# Nanobody mutations at the surface of a NIPSNAP domain

The target, from a NIPSNAP domain-containing protein of Gammaproteobacteria: MKIVELREYRIKPGKTAEWLSWMREELLPYQRSKGMIIIDTYVRQNEDGSDSFIWLREFASESVRQQVYANTYDQWWVTNIRPRVFTLIEEDSISVKLLQPVEL

The starting nanobody (VHH): ELQLVESGGGLVQAGGSLTVSCAASGSGFSNYIVGWSRQAPGKERELVAEIRPNGGTHYADTVKGRFTISRDNAKNTLYLQMNSLKPEDTAMYYCAAKRFENEFTKPKEYWGQGTQVTVSG

Structure prediction before any mutation:
């Protein structure tokens, strides 16, 4: 059964351009190369003036999602990528919701 | 979740070779990052090698060129071929399986009981 992840992160003050550039140039190409399907990406300006990054990722099944995660998020990513993410994204703001696509 | 049981440890002369194995039971072995870590007496446990579902590997610098990790998803088995063994390779070798629930948290980890490898000479 196809799964969609709805993901939301609050971006740290002043970091939106850096986050979007890094996502476009490096992170999304890397994630796509591991089999991740990105549906869409968004920025929402919040009432307090901060920005949130919102995006949707798709997987053909839970088994495929587990494999893509295992292929993408290894020790290299933990050591070399994750620390920089937390210089740009508020860690305690990370939200992930799993959705089932419906045809209307 | 996975249950992991190591085997194949033993006493080996320096310069020799040994294969250790890890049998997995439970569901979804093919979906995990699986690997080997080792702990020598008085030292911290260290990652030796990992292999991903797509076959991609990572090795610690201290074992590159000497050790080869492999997996057989049909048999739910992980292997470590150790060649050109040195006394400093003496350690308890642990099999581990990892699953990320998301890219920002520590992975869920499953560990075996370990198998002792002792390199003499």

The site is mostly helical, built around target residues E62 to A70 and W77, R82, V85 and F86. Strands add R7, Y9, R57 and V96, and loops add Y73 and I94. The nanobody reaches it with its binding loops, CDR1, CDR2 and CDR3. Numbering runs sequentially along each chain and follows no antibody scheme.

All structures and mutation effects here are computed, not measured. Each trial modifies the working design, the best so far, and is compared with it.

## Trial 1: N54H

What happens when histidine replaces this CDR2 asparagine?

Prediction: The variant is expected to be a much weaker binder and is set aside. Binder N54 lies against target N71, with a backbone hydrogen bond between them. A rigid imidazole ring may fit there poorly, but the variant has no reliable structure to confirm this.

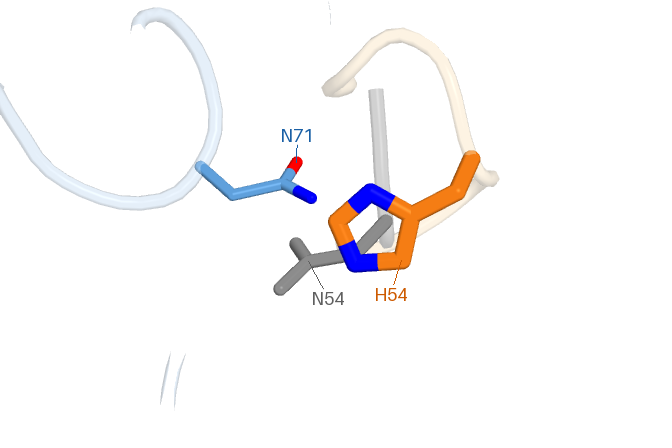
N54H beside target N71, with the old side chain gray, the new one orange and target residues blue. These views use one predicted model apiece and draw its polar contacts as dashes; only those that persist from model to model count as bonds in the text.

## Trial 2: R52K/E103R/F104V

How does a CDR2 lysine fare alongside a charge reversal and a smaller hydrophobic residue in CDR3?

Prediction: Predicted binding is reduced, so the starting design stays. Binder R52 forms a salt bridge with target D74, E103 pairs with target R7 and R57, and F104 nestles among target Y9, V85, F86 and I94. The new contacts are uncertain. Charge repulsion and poorer hydrophobic packing are plausible, but the mutations' effects cannot be separated.

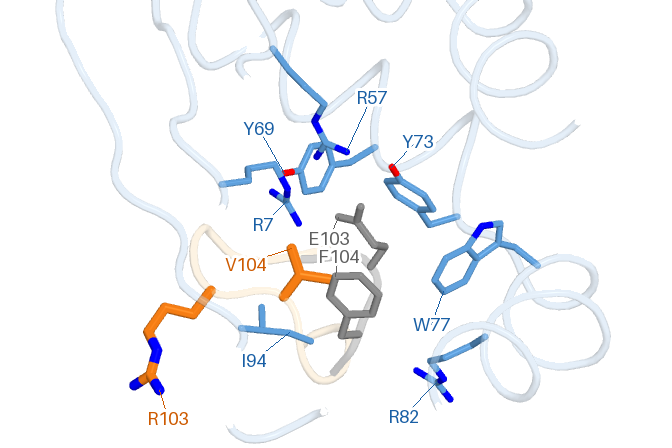
E103R and F104V laid onto the earlier pose, near target R7, R57, W77 and I94.

## Trial 3: N31H

Does histidine suit this CDR1 position?

Prediction: The variant is predicted to bind more weakly and is dropped. Binder N31 hydrogen-bonds to target S63, Q66 and Q67. Histidine cannot be placed with confidence, but its ring probably fails to reproduce the compact amide's hydrogen-bonding geometry.

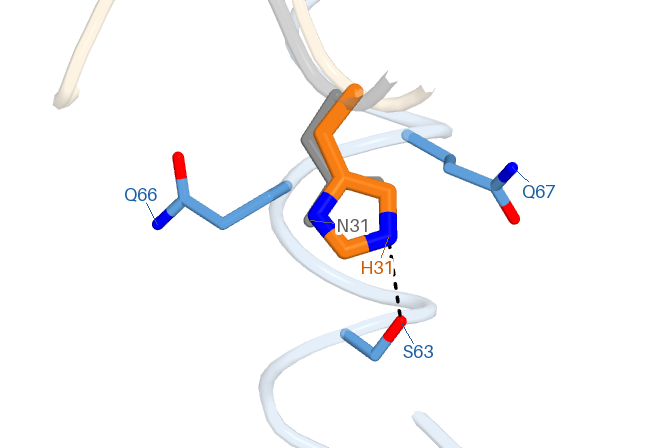
N31H with target S63, Q66 and Q67.

## Trial 4: N102V

What does a nonpolar side chain do here in CDR3?

Prediction: A weaker binder is expected, and N102 stays. This asparagine only grazes target R7 and Y69, and valine's placement is uncertain, so contacts do not explain the loss. Valine's branching may constrain the loop.

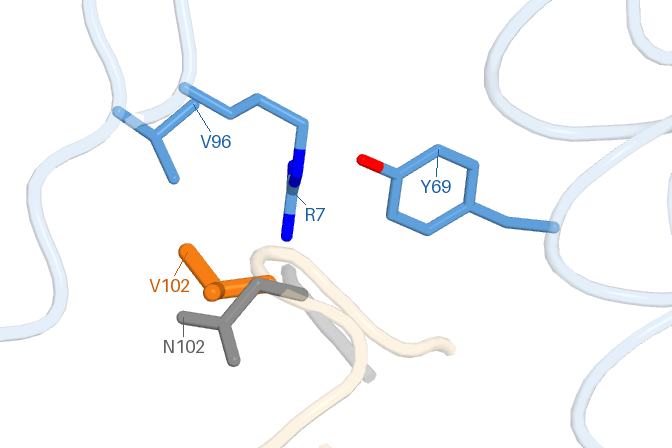
N102V with target R7, Y69 and V96.

## Trial 5: N31R/N54Y/K106R

What follows from placing a larger side chain in each binding loop?

Prediction: Predicted binding is improved, and this variant becomes the working design. The nanobody shifts on the target. R31 rests against target E62, giving up the asparagine's hydrogen bonds. Position 54 leaves target N71: tyrosine lays its broad ring against S63, V64 and Q67 and makes a backbone hydrogen bond with Q67. Binder K106 brushes target R82, whereas R106 has no consistent partner.

Binder I33 and R52 also leave target D74, gaining contact with Q66 and Q67 respectively. The tyrosine's packing is a plausible contributor, but no mutation is tested alone.

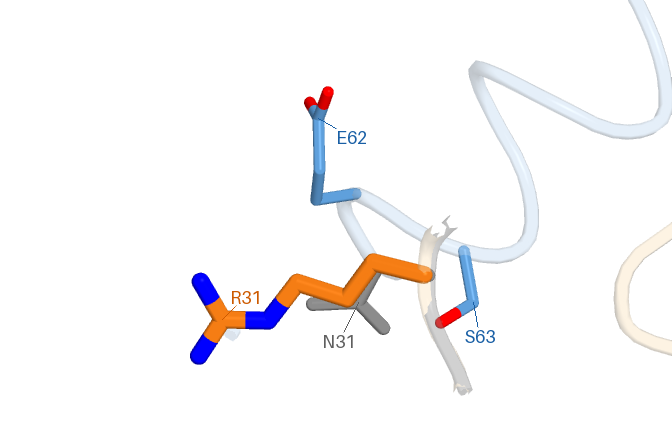
N31R near target E62 and S63, with the old binder laid onto the new pose.

## Trial 6: F104D

How does CDR3 respond when an aromatic ring becomes a carboxylate?

Prediction: Predicted binding falls sharply, and F104 is retained. Its ring sits among target Y9, W77, R82, V85, F86 and I94, a largely hydrophobic patch. The variant yields no dependable structure, but aspartate would probably underfill this space, and burying its charge would be costly.

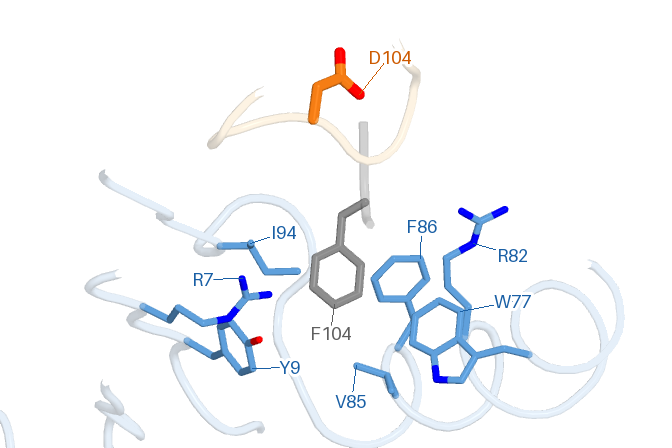
F104D laid onto the earlier pose, among target Y9, V85, F86 and I94.

## Trial 7: E103P

What is the effect of proline at the neighboring CDR3 position?

Prediction: This variant is predicted to bind far more weakly and is discarded. Binder E103 forms salt bridges with target R7 and R57, hydrogen-bonds to Y73, lies against Y73 and W77, and shares a backbone hydrogen bond with R82. Proline's contacts are unresolved, but it removes the charge and may distort the loop.

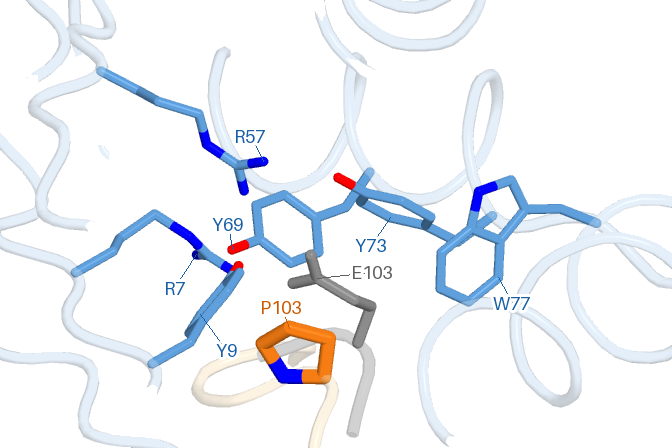
E103P laid onto the earlier pose, near target R7, R57, Y73 and W77.

## Trial 8: R52T

How does a short, neutral side chain compare with arginine in CDR2?

Prediction: Modelled binding is reduced, so the working design is unchanged. Binder R52 lies along target Q67 and A70, hydrogen-bonding to N71 and the A70 backbone. Threonine reaches only Q67, through packing and a hydrogen bond. Binder I33 also loses target Q66, and F100 loses target A70, suggesting a looser fit in this background.

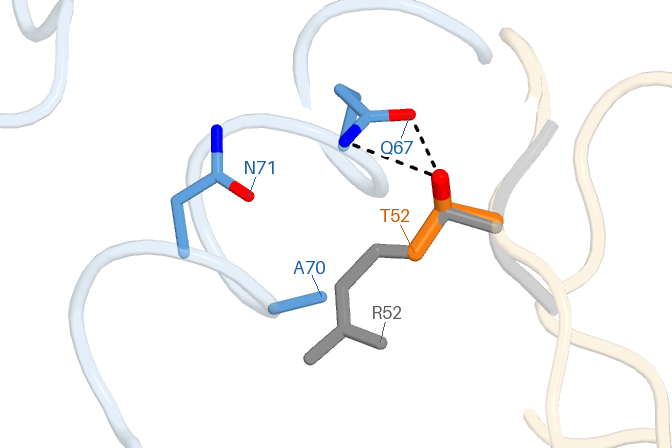
R52T with target Q67, A70 and N71.

## Trial 9: S30V/R52S/E103D

What if a CDR1 valine accompanies shorter side chains in CDR2 and CDR3?

Prediction: The combination is expected to be a far weaker binder and is not kept. It alters binder S30, which shares a backbone hydrogen bond with target S63, removes R52's reach toward target A70 and N71, and shortens the acid facing target R7 and R57. With no trustworthy structure, the cause remains open.

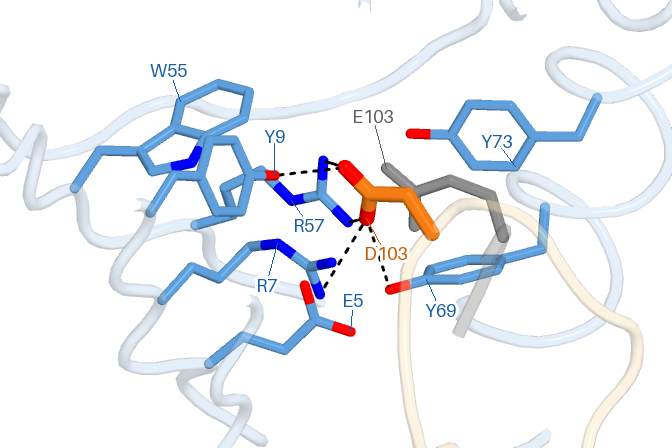
E103D with target R7, Y9, R57 and Y73.

## Trial 10: R31N

What happens when CDR1 regains its original asparagine while Y54 and R106 remain?

Prediction: The variant is predicted to bind much more tightly and becomes the working design. Like arginine, N31 touches target E62, but it adds hydrogen bonds to the side chain and backbone of S63. A small amide apparently suits this spot better than a long cation, despite the nearby acid. Binder F104 loses contact with target W77.

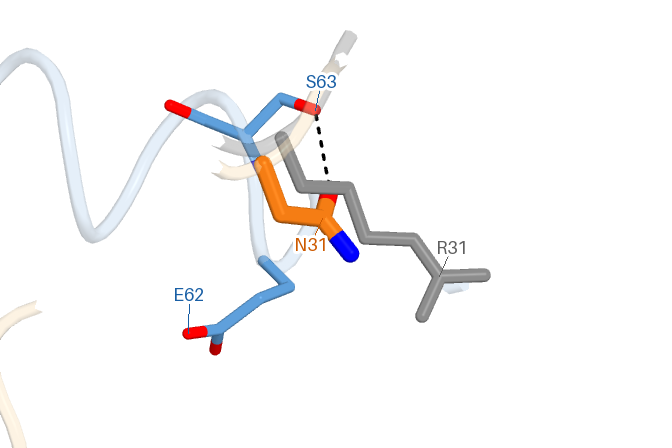
R31N with target E62 and S63.

## Trial 11: N31V

How does valine, similar in size, compare at this position?

Prediction: Predicted binding is reduced, and N31 stays. Valine touches target E62 and S63, but its side chain cannot hydrogen-bond. The loss suggests that polar contact with S63 matters beyond filling the space.

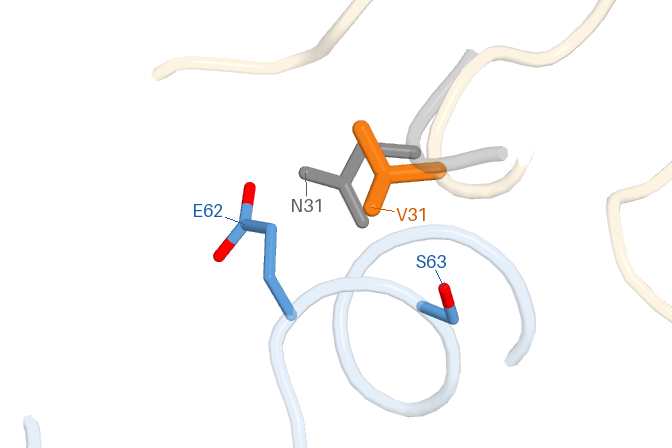
N31V with target E62 and S63.

## Trial 12: P53R

What does exchanging the CDR2 proline for arginine do?

Prediction: A much weaker binder is expected, so proline remains. Binder P53 rests against target Q67, while arginine has no reliable placement. Proline's rigidity may shape the loop that presents Y54, or arginine may be too bulky.

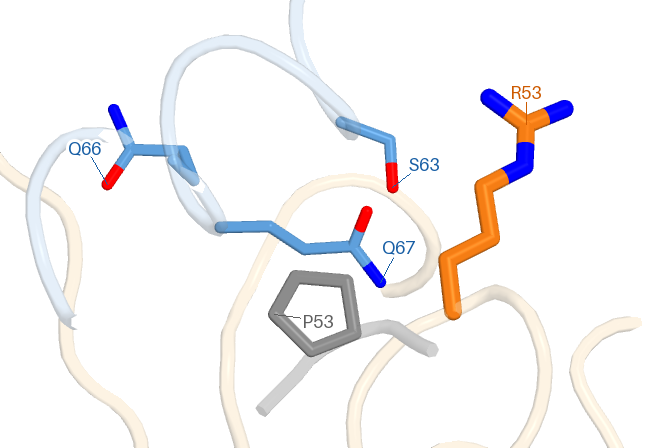
P53R with target S63, Q66 and Q67.

## Trial 13: R99V

How does valine fare in place of this CDR3 arginine?

Prediction: Computed binding is greatly reduced, and the mutation is dropped. In the working design, R99 lies against target E62 and Q66 and forms a salt bridge with E62. Valine's contacts are uncertain, but its lack of both charge and reach probably explains the loss.

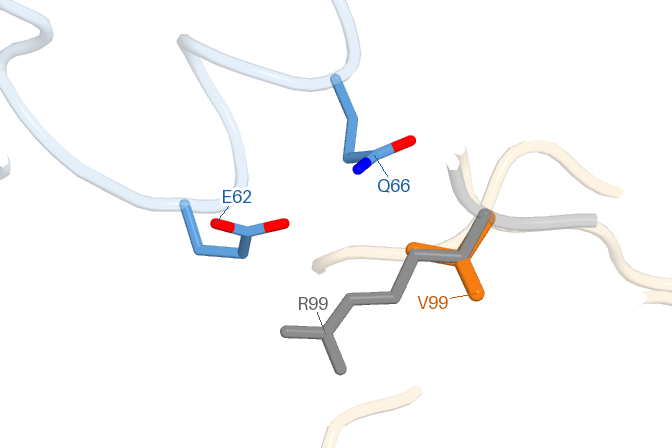
R99V with target E62 and Q66.

## Trial 14: N102P

What comes of stiffening CDR3 with proline here?

Prediction: The nanobody is predicted to bind far more weakly, so N102 is kept. It now touches target V96, while the proline variant cannot be placed reliably. Both proline and valine restrict backbone angles, suggesting that the loop needs a shape asparagine adopts more easily.

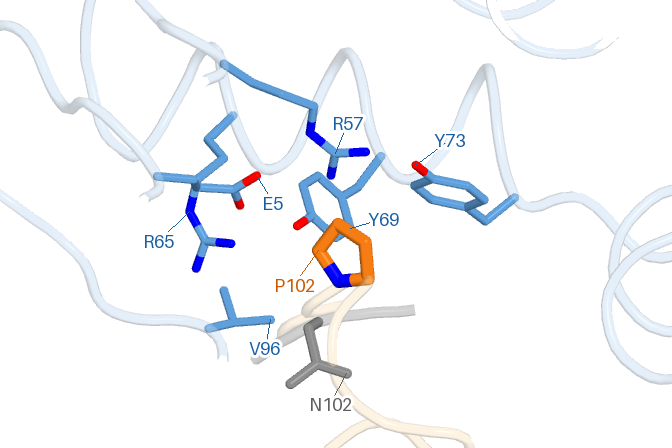
N102P laid onto the earlier pose, near target R57, R65, Y69 and V96.

## Trial 15: N31T/I33P/E103D

How do threonine and proline in CDR1 combine with a shorter CDR3 acid?

Prediction: Predicted binding is much reduced, and none of the mutations is carried forward. T31 touches target E62 but loses the hydrogen bonds to S63. P33 only skims target Q66 and A70, whereas isoleucine sits against A70. D103 preserves the salt bridges and hydrogen bonds but loses target W77.

Binder R99 also loses its salt bridge to target E62, and S30 its bond to target S63, although binder Y32 gains contact with Q66. These scattered losses may add up.

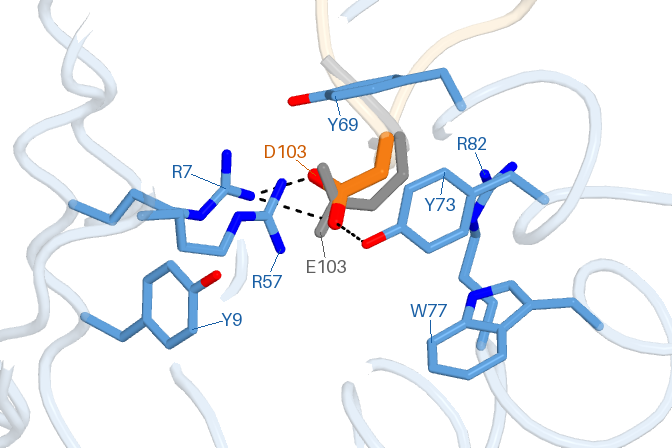
E103D with target R7, R57, Y73, W77 and R82.

## Trial 16: Y54N/F100Y/E103D

What if position 54 reverts while CDR3 gains a hydroxyl and a shorter acid?

Prediction: This variant is expected to bind much more weakly and is set aside. It removes the ring lying against target S63, V64 and Q67, and adds a polar group to binder F100, which contacts target Q66, Y69 and A70. The new contacts are unknown. Every variant containing E103D fares poorly, but that mutation never appears alone.

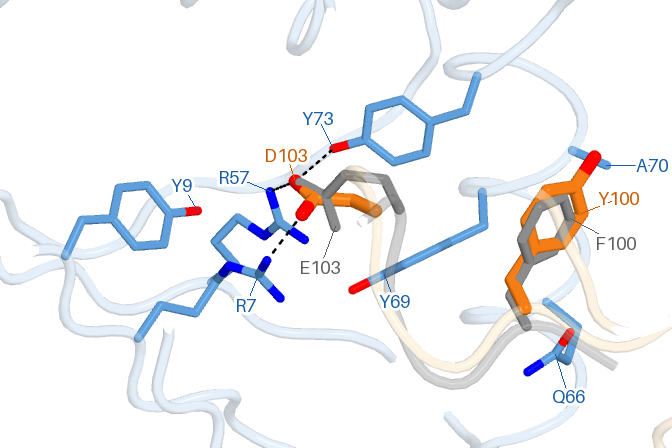
E103D and F100Y with target R7, R57, Q66, Y69 and A70.

## Trial 17: R52T

How does threonine in CDR2 compare with arginine when position 31 is asparagine?

Prediction: The variant is expected to be a stronger binder and becomes the working design. T52 hydrogen-bonds to target Q67, giving up arginine's contacts with A70 and N71. Binder Y54 gains a hydrogen bond to target S63, while S30 loses its own and N31 keeps only its bond to the S63 backbone. F100 again loses target A70.

The same mutation reduces predicted binding in trial 8, whose sequence differs only at position 31. The two positions therefore seem coupled, perhaps through how CDR1 and CDR2 share S63, though the contacts do not fully explain the gain.

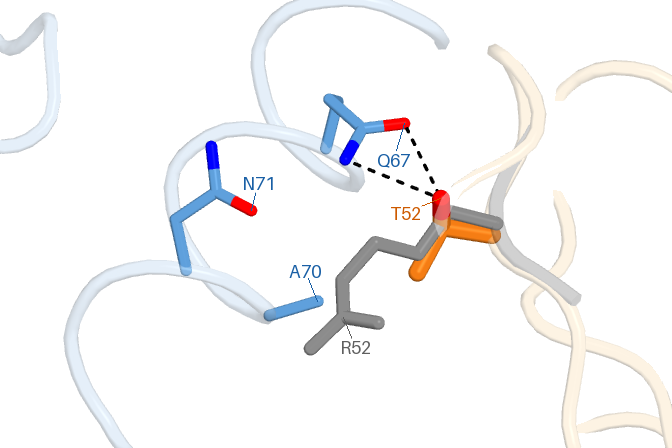
R52T with target Q67, A70 and N71.

## What the target wants from a binder

The best design comes from trial 17. It carries R52T/N54Y/K106R and is predicted to bind much more tightly than the start, with a confidently modelled interface.

Its sequence: ELQLVESGGGLVQAGGSLTVSCAASGSGFSNYIVGWSRQAPGKERELVAEITPYGGTHYADTVKGRFTISRDNAKNTLYLQMNSLKPEDTAMYYCAAKRFENEFTRPKEYWGQGTQVTVSG

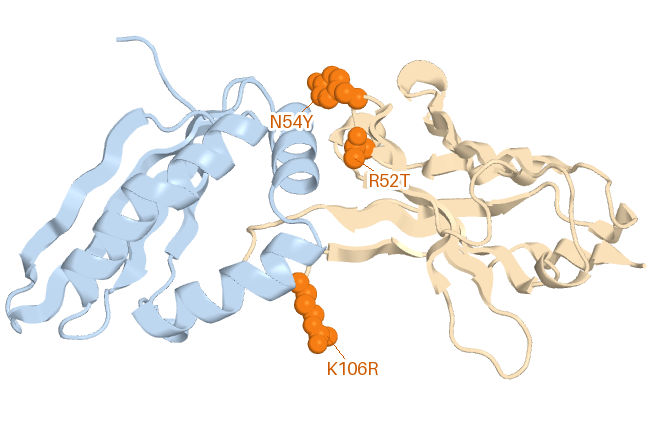
The final complex, with the target pale blue, the binder pale orange and the R52T/N54Y/K106R side chains as orange spheres.

In CDR3, the predictions favor a long cation at 99 for target E62, glutamate at 103 for target R7, R57 and Y73, and a large hydrophobic ring at 104 for target Y9, V85, F86 and I94. Between them, binder F100 lies against target Q66 and Y69, though it is never tested alone, and asparagine is preferred at 102.

Along the target helix around S63 and Q67, they favor a small hydrogen-bonding amide at binder position 31, proline at 53 and, provided N31 is present, threonine at 52. Y54 offers both packing and hydrogen bonds, but its contribution is never isolated, nor is that of R106, which has no steady target contact.

The predictions argue against proline at 102 or 103, valine at 31, 99 or 102, histidine at 31 or 54, arginine at 31 or 53, and an acid at 104.